Side-chain changes in a minibinder for a HypC family chaperone

The target is a HypC/HybG/HupF family hydrogenase formation chaperone from Actinomycetota: MCVGIPAKIIAITPGVLPMARVLLNGEELDCQLAYFPEAQIGDYVLLQNGFVMDVLDPQAAADSLAAFAELGVIELSAEAG

The starting design is an 84-residue minibinder: SLMRQRLFARFVQRFIDYFLRDEPGASREDLIEAVRVFIIHLASELPNDEEFIISLVRRMVDRFGLSEGDFRDARRFAEEALAQ

In silico complex, binder last:
């Protein structure tokens, strides 16, 4: 089971071992997309040990981000407008 | 646990199915690298499940058409990763 702050996929590098660039709490990082090769740019995902472990529906991601922001763990950026 | 084993078996199977559908021309070396990457992640997530991890290694080797020597090498790699 994987829990944590949702990360947004902002780029995908295809290949035998596909990689995603994600935005997690204001930082960009690369992660392995091999378990969910069908994921798309704009999807929110959960990461564990460098792998995407779950793809969240948009409402679940929004609820989770709001909860983490309320707890002071993250800061929601102005992108939401 | 059995639930976590089922989860990771499903993850490995998702990759196998995607790969066989979309990347049928991948080189042997690419496939071996993929198996090693999965082993490292599996060892991190399931440090107490060696027999199960080796069973997934067998499945990957068989589905990718790799050799028995490749299985032996991958098994040893998994044993070494788990010993850390």
């Amino acid at each position: 089971m994987c829990v944590g702050i949702p990360a947004k996929i902002i780029a995908i590098t295809p290949g035998v071992l596909p990689m995603a660039r994600v935005l997690l709490n204001g930082e960009e990082l690369d992660c392995q997309l091999a378990y969910f090769p069908e994921a798309q740019i704009g999807d929110y995902v959960l990461l564990q040990n460098g792998f995407v472990m779950d793809v969240l529906d948009p409402q679940a991601a929004a609820d989770s981000l709001a909860a983490f922001a309320e707890l002071g763990v993250i800061e929601l950026s102005a992108e939401a407008g | 646990s059995l639930m976590r084993q089922r989860l990771f078996a499903r993850f490995v199977q998702r990759f196998i199915d995607y790969f066989l559908r979309d990347e049928p021309g991948a080189s042997r070396e690419d496939l071996i690298e993929a198996v090693r990457v999965f082993i490292i992640h599996l060892a991190s997530e399931l440090p107490n499940d060696e027999e199960f991890i080796i069973s997934l290694v067998r499945r990957m080797v068989d589905r990718f058409g790799l050799s028995e020597g490749d299985f032996r090498d991958a098994r040893r790699f998994a044993e070494e990763a788990l010993a850390q």

The site combines target loop residues (G15 to P18, A34 to E38, and N49) with strand residues Q32, Q48, F51 and M53. The binder faces it with F8, F11, R14, F15, Y18 and F19 on helix 1, and D30, A34, V37, F38, H41 and E45 on helix 2. All structures and binding changes here are computed, not measured in the lab. Each variant is built on and compared with the current lead, initially the starting design.

1. Does R4I with H41G strengthen or weaken the complex with the target? Prediction: It weakens it. Binder R4, on helix 1, has no lasting target contact, whereas H41, on helix 2, hydrogen bonds to target Y35 and lies against Y35, N49, F51 and M53. The variant cannot be placed reliably on the target. Losing the histidine ring is a plausible cause, although the two mutations are not separated.

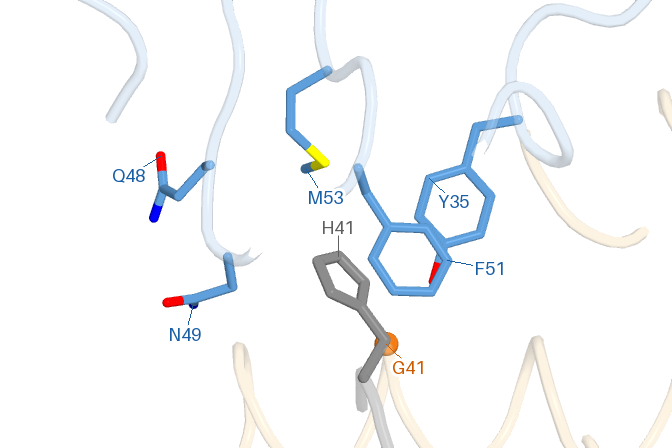
H41G near target Y35, Q48, N49, F51 and M53, with the old side chain gray, the new one orange and target residues blue. In every panel, a dashed line is a polar contact in that particular model; the text goes by what most predictions agree on, which may be fewer bonds.

2. Would you expect F38Y to help this binder engage the target? Prediction: No, it should greatly hinder engagement. Binder F38, on helix 2, rests against target A34 and Y35, and with tyrosine the binding arrangement becomes uncertain. The only addition is a hydroxyl, which suggests that this nonpolar spot has little tolerance for extra length or polarity.

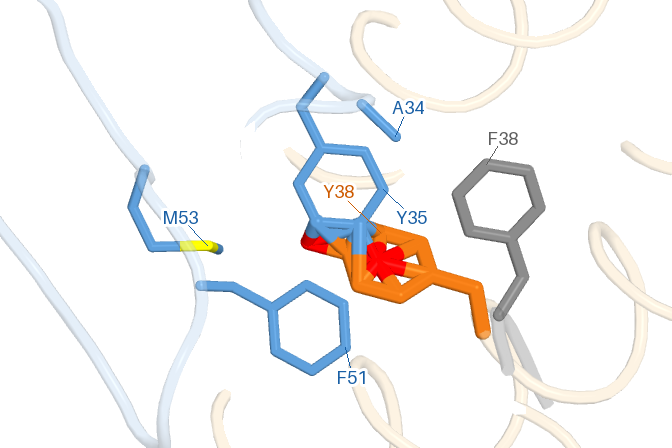
F38Y beside target A34, Y35, F51 and M53.

3. What happens to binding in the variant with F11W and D30G? Prediction: It likely goes down. Binder F11 meets target Y35, F36 and M53, while binder D30 touches target V16. No dependable complex emerges for the variant. Tryptophan may crowd its neighbors, or the flexible glycine may loosen helix 2.

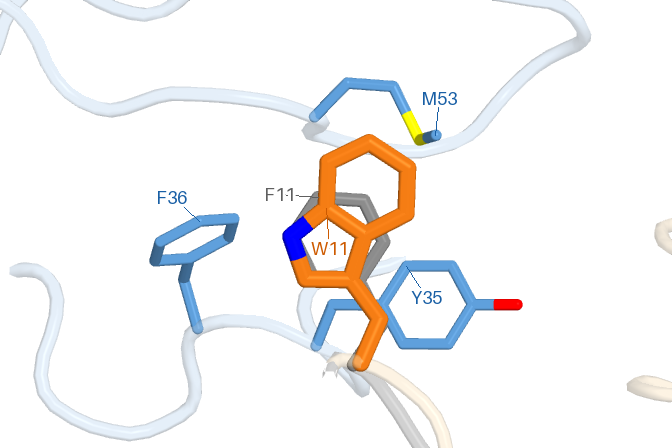
F11W with target Y35, F36 and M53.

4. For the variant with A26S and E45I, in which direction does binding move, if at all? Prediction: Downward, as binding deteriorates. Binder A26, in the loop between the two helices, grazes target V16, and binder E45 hydrogen bonds to target Q48 and N49. The new contacts are uncertain. An isoleucine side chain cannot form those hydrogen bonds, but either mutation could be responsible.

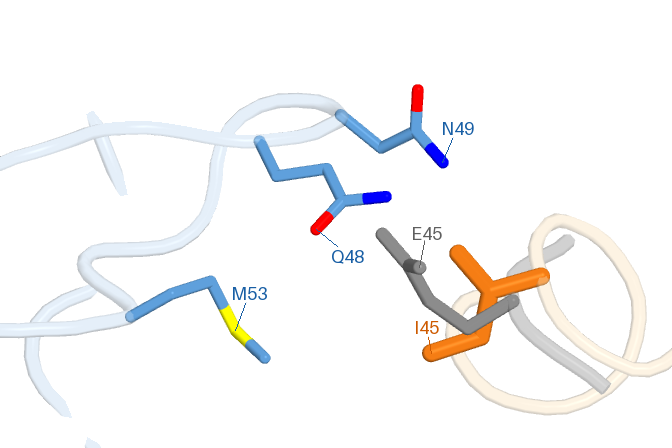
E45I near target Q48, N49 and M53.

5. Is the F11R variant a poorer binder than the current lead? Prediction: No, a roughly equivalent one. On helix 1, arginine keeps the phenylalanine's contacts with target Y35 and M53, gives up F36, and adds a hydrogen bond to the M53 backbone. Binder F15 also loses touch with target V16. The long arginine chain may partly stand in for the ring, with gains offsetting losses. The mutation is not carried forward.

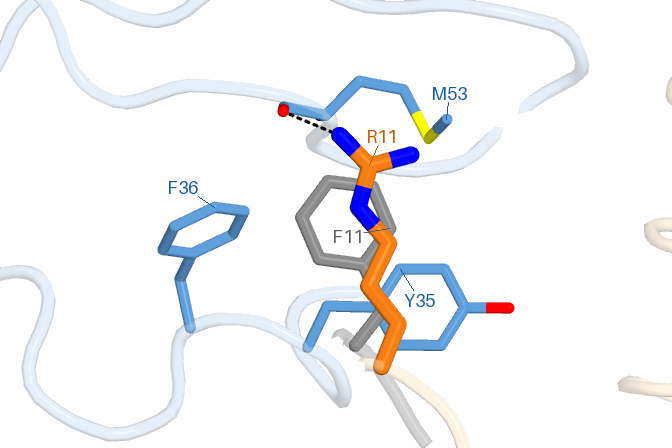
F11R beside target Y35, F36 and M53.

6. Does A34M with E45T strengthen or weaken the complex? Prediction: It weakens it. Binder A34 sits against target L17, and binder E45 reaches target Q48 and N49. The variant has no trustworthy placement. Methionine may be too large for the alanine's space, while threonine is shorter than glutamate and less suited to a helix.

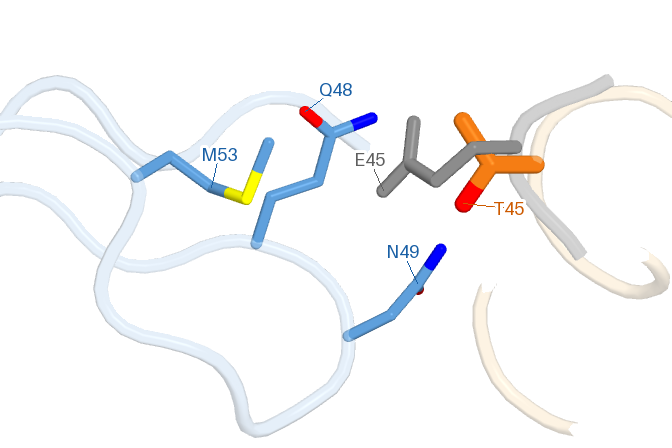
E45T with target Q48, N49 and M53.

7. Would you expect Y18I with E45T to help the binder engage the target? Prediction: No, it should hinder engagement. Binder Y18 lies against target P37, a common pairing of an aromatic ring with proline. The variant removes both that ring and the glutamate that bonds to target Q48 and N49, and its position on the target is unresolved. E45T again comes with a partner, so its own effect is unknown.

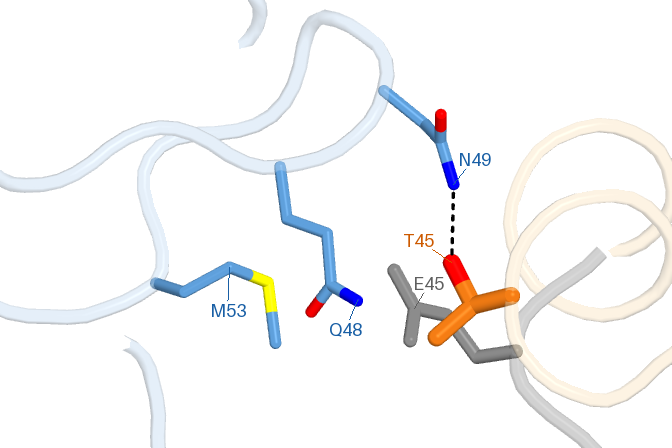
E45T alongside target Q48, N49 and M53.

8. What happens to binding with A26S alone? Prediction: It likely goes down. This binder loop alanine only brushes target V16, and the serine variant yields no reliable complex, so the contacts do not explain the drop. The result does show that the loss in variant 4 cannot simply be blamed on E45I.

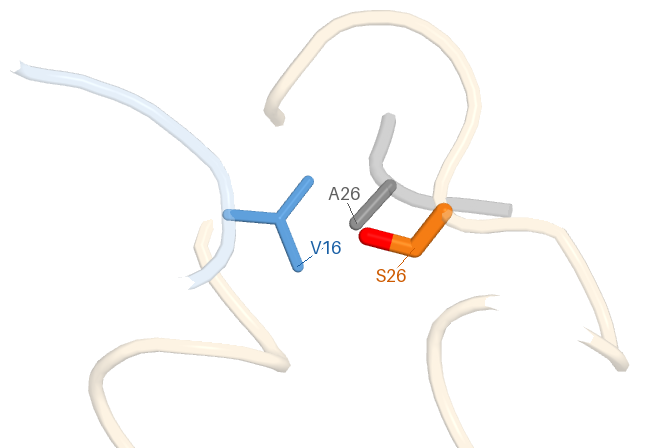
A26S near target V16.

9. For the variant with R14L and E33N, what is the direction of any change in binding? Prediction: Sharply downward. Binder R14 forms a salt bridge with target E38, hydrogen bonds to the Y35 backbone and leans on F36. Binder E33, on helix 2, hardly reaches target L17. The variant's contacts cannot be assigned. Leucine can replace neither polar interaction, making R14L the likelier cause, though it is not tested alone.

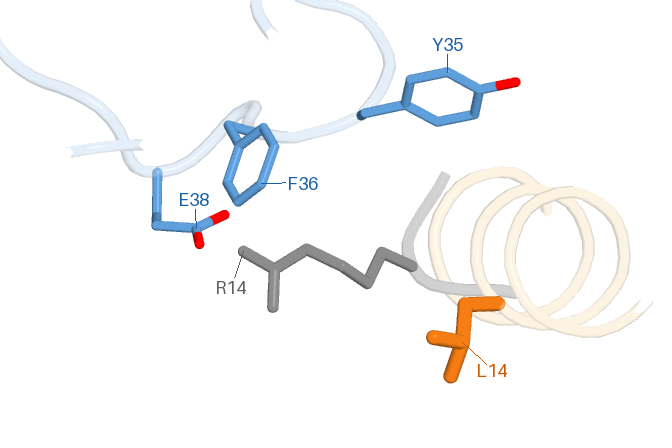
R14L with target Y35, F36 and E38.

10. Is the F19V variant a poorer binder than the current lead? Prediction: No, a far better one. Binder F19, on helix 1, presses against target V16, which the smaller valine only skims. Meanwhile, binder Y18 gains a hydrogen bond to the backbone of target G15 and contacts with V16 and P18. Removing the bulky ring may let this target loop settle against the tyrosine. This variant becomes the current lead.

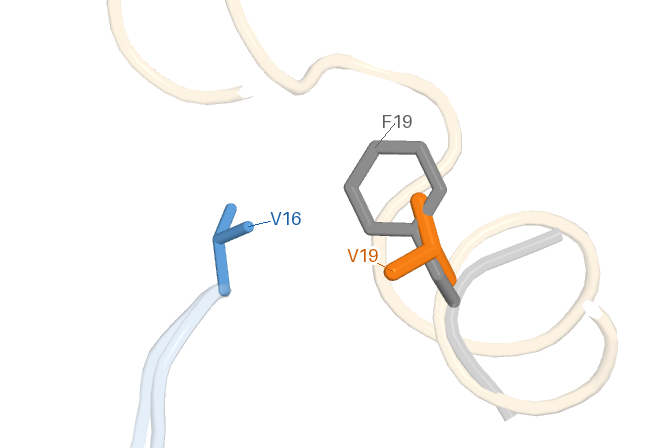
F19V beside target V16.

11. Does D30Q strengthen or weaken the complex? Prediction: It does neither. Aspartate and glutamine both touch target V16 from binder helix 2. Valine offers no charged partner, which may be why removing the negative charge matters little. The current lead keeps D30.

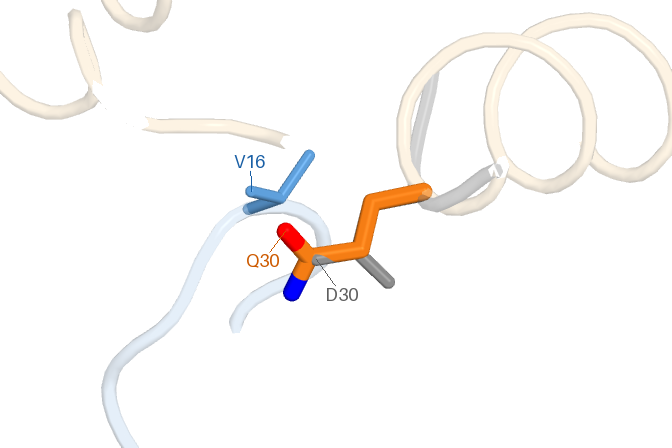
D30Q next to target V16.

12. Would you expect F8W with D30I to help the binder engage the target? Prediction: No, it should hinder engagement severely. Binder W8 still meets target Y35 and M53, and binder I30 still meets target V16. Elsewhere, binder F38 gains target F51, while binder H41 loses target M53. The larger ring may disturb the packing around that methionine, but these modest shifts do not clearly explain so large a loss or single out either mutation.

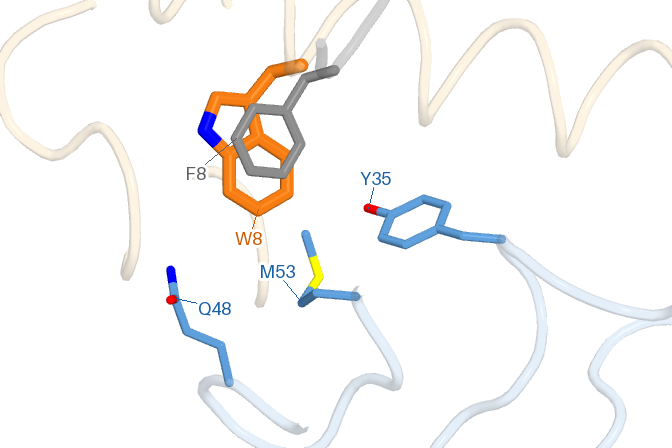
F8W with target Y35, Q48 and M53.

13. What happens to binding in the variant with F38L and S44K? Prediction: It likely goes up. On helix 2, leucine keeps the contact with target Y35 and trades target A34 for F51. Lysine lies against target N49, which serine scarcely reaches, while binder Y18 loses target V16. A more compact nonpolar residue at 38 and a longer reach at 44 may each contribute. Both mutations join F19V in the current lead.

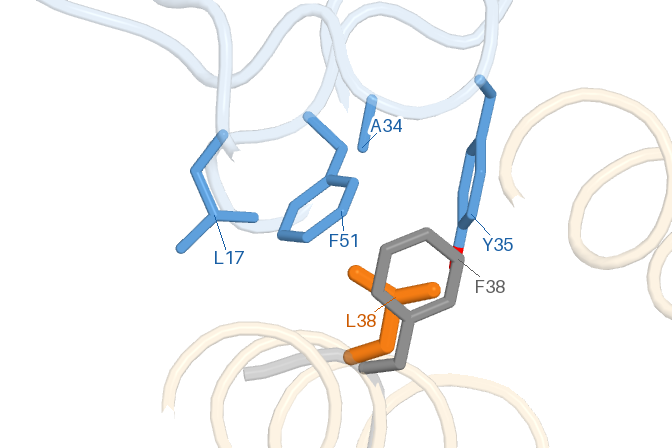
F38L among target L17, A34, Y35 and F51.

14. For the variant with F15N and E45Y, which way does binding move, if at all? Prediction: Steeply downward. Binder F15 covers target V16, L17 and A34. Asparagine hydrogen bonds to the backbone of target V16 and A34 but packs only against the latter. Binder Y45 keeps the hydrogen bonds to target Q48 and N49 and adds contact with M53, yet binder H41 loses its bond to the Q48 backbone and its contact with N49. Binder V19, E23 and L31 gain contacts around target G15 and V16, apparently too little to offset the lost nonpolar cover, the disturbed histidine, or both.

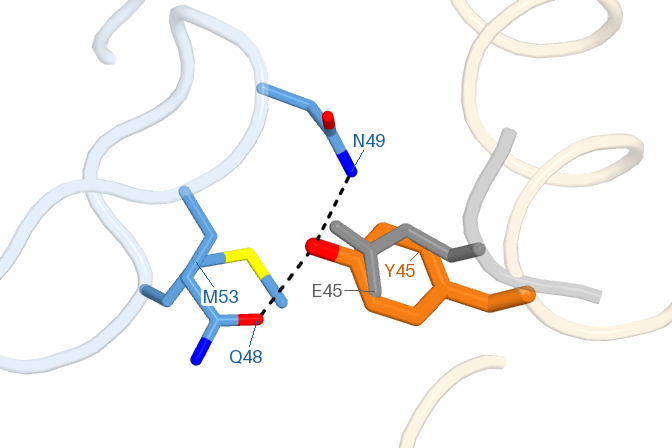
E45Y beside target Q48, N49 and M53.

15. Is the variant with A34L and H41I a poorer binder than the current lead? Prediction: Yes, a much poorer one. Binder A34 fits against target L17, and binder H41 hydrogen bonds to target Y35 and the Q48 backbone. The variant finds no convincing position on the target. Isoleucine cannot supply those bonds, and leucine may crowd the alanine's space, as methionine may in variant 6.

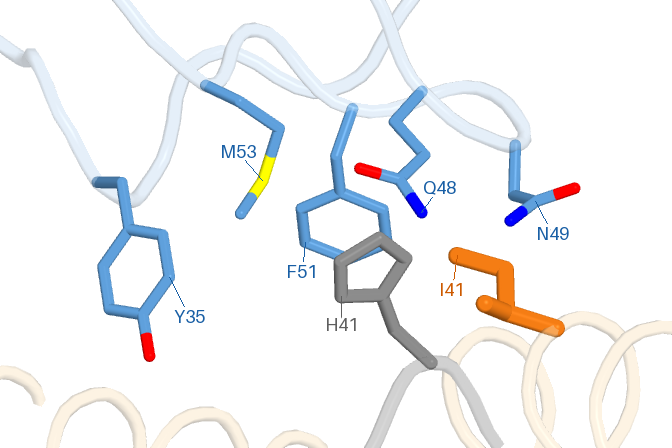
H41I with target Y35, Q48, N49, F51 and M53.

16. Does H41Y strengthen or weaken the complex? Prediction: It weakens it greatly. Binder H41 nestles among target Y35, N49, F51 and M53, and with tyrosine the complex is no longer well defined. This single mutation suggests that an aromatic ring is not enough: the site seems to need histidine's smaller size and the placement of its hydrogen-bonding nitrogens.

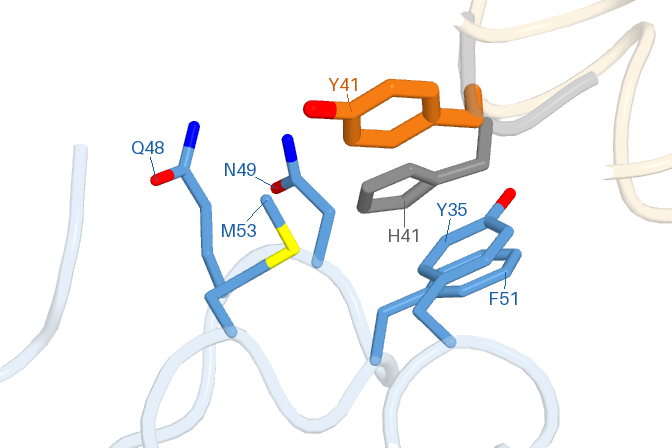
H41Y among target Y35, Q48, N49, F51 and M53.

17. Would you expect V19A with A26L to help the binder engage the target? Prediction: No, it should strongly hinder engagement. Binder V19 and A26 each lightly touch target V16. Alanine at 19 loses that touch, while leucine at 26 makes fuller contact. Binder E23 then loses target G15 and V16, and binder F8 loses target Y35. Leucine may displace the binder's loop, or alanine may leave it too little support.

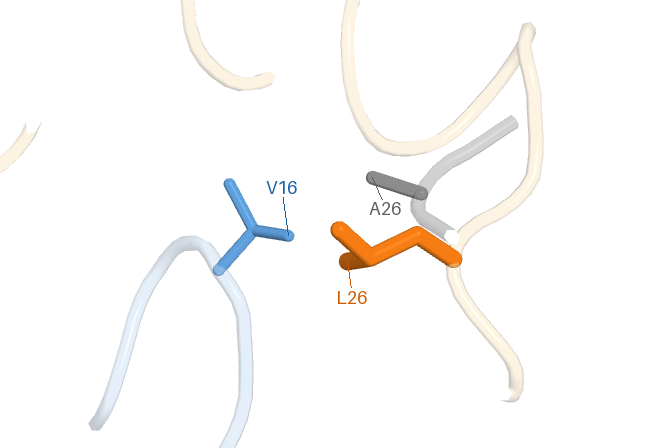
A26L near target V16.

The best design overall is variant 13, which carries F19V, F38L and S44K and is predicted to bind far better than the start, with a confidently modelled interface: SLMRQRLFARFVQRFIDYVLRDEPGASREDLIEAVRVLIIHLAKELPNDEEFIISLVRRMVDRFGLSEGDFRDARRFAEEALAQ

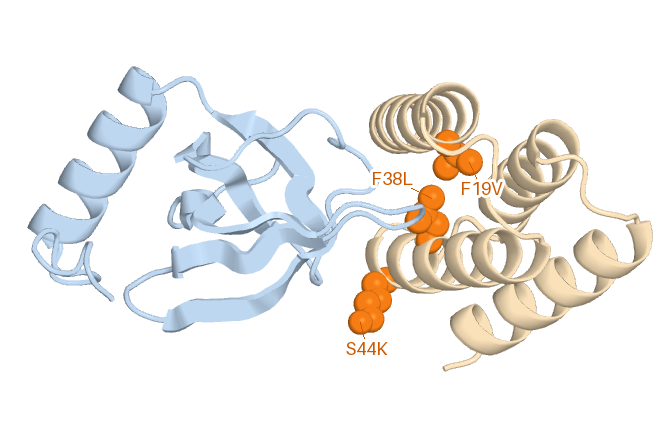
The final complex, with the target pale blue, the binder pale orange and side chains that differ from the start as orange spheres.

The predictions favor a binder that covers the target's nonpolar patches with closely fitting side chains. Binder F8, F11 and L38 gather around target Y35, reaching F36, F51 and M53 between them, while binder F15, A34 and V37 meet target L17. Polar contacts complete the interface: binder R14 with target E38 and the Y35 backbone, binder Y18 with the target G15 backbone, binder H41 with target Y35 and Q48, and binder E45 with target Q48 and N49. Single mutations support histidine at binder position 41 and valine over phenylalanine at 19, and indicate tolerance for arginine at 11 and glutamine at 30. Binder L38 and K44 are favored as a pair.

The predictions argue against tyrosine at binder positions 38 or 41 and serine at 26. With less certainty, because the mutations come in pairs, they also disfavor tryptophan at 8 or 11, larger residues at 34, V19A with A26L, and replacing R14, F15, Y18 or E45. Extra bulk or new hydrogen bonds do not guarantee better predicted binding, so judge each side chain also by the contacts it lets its neighbors make.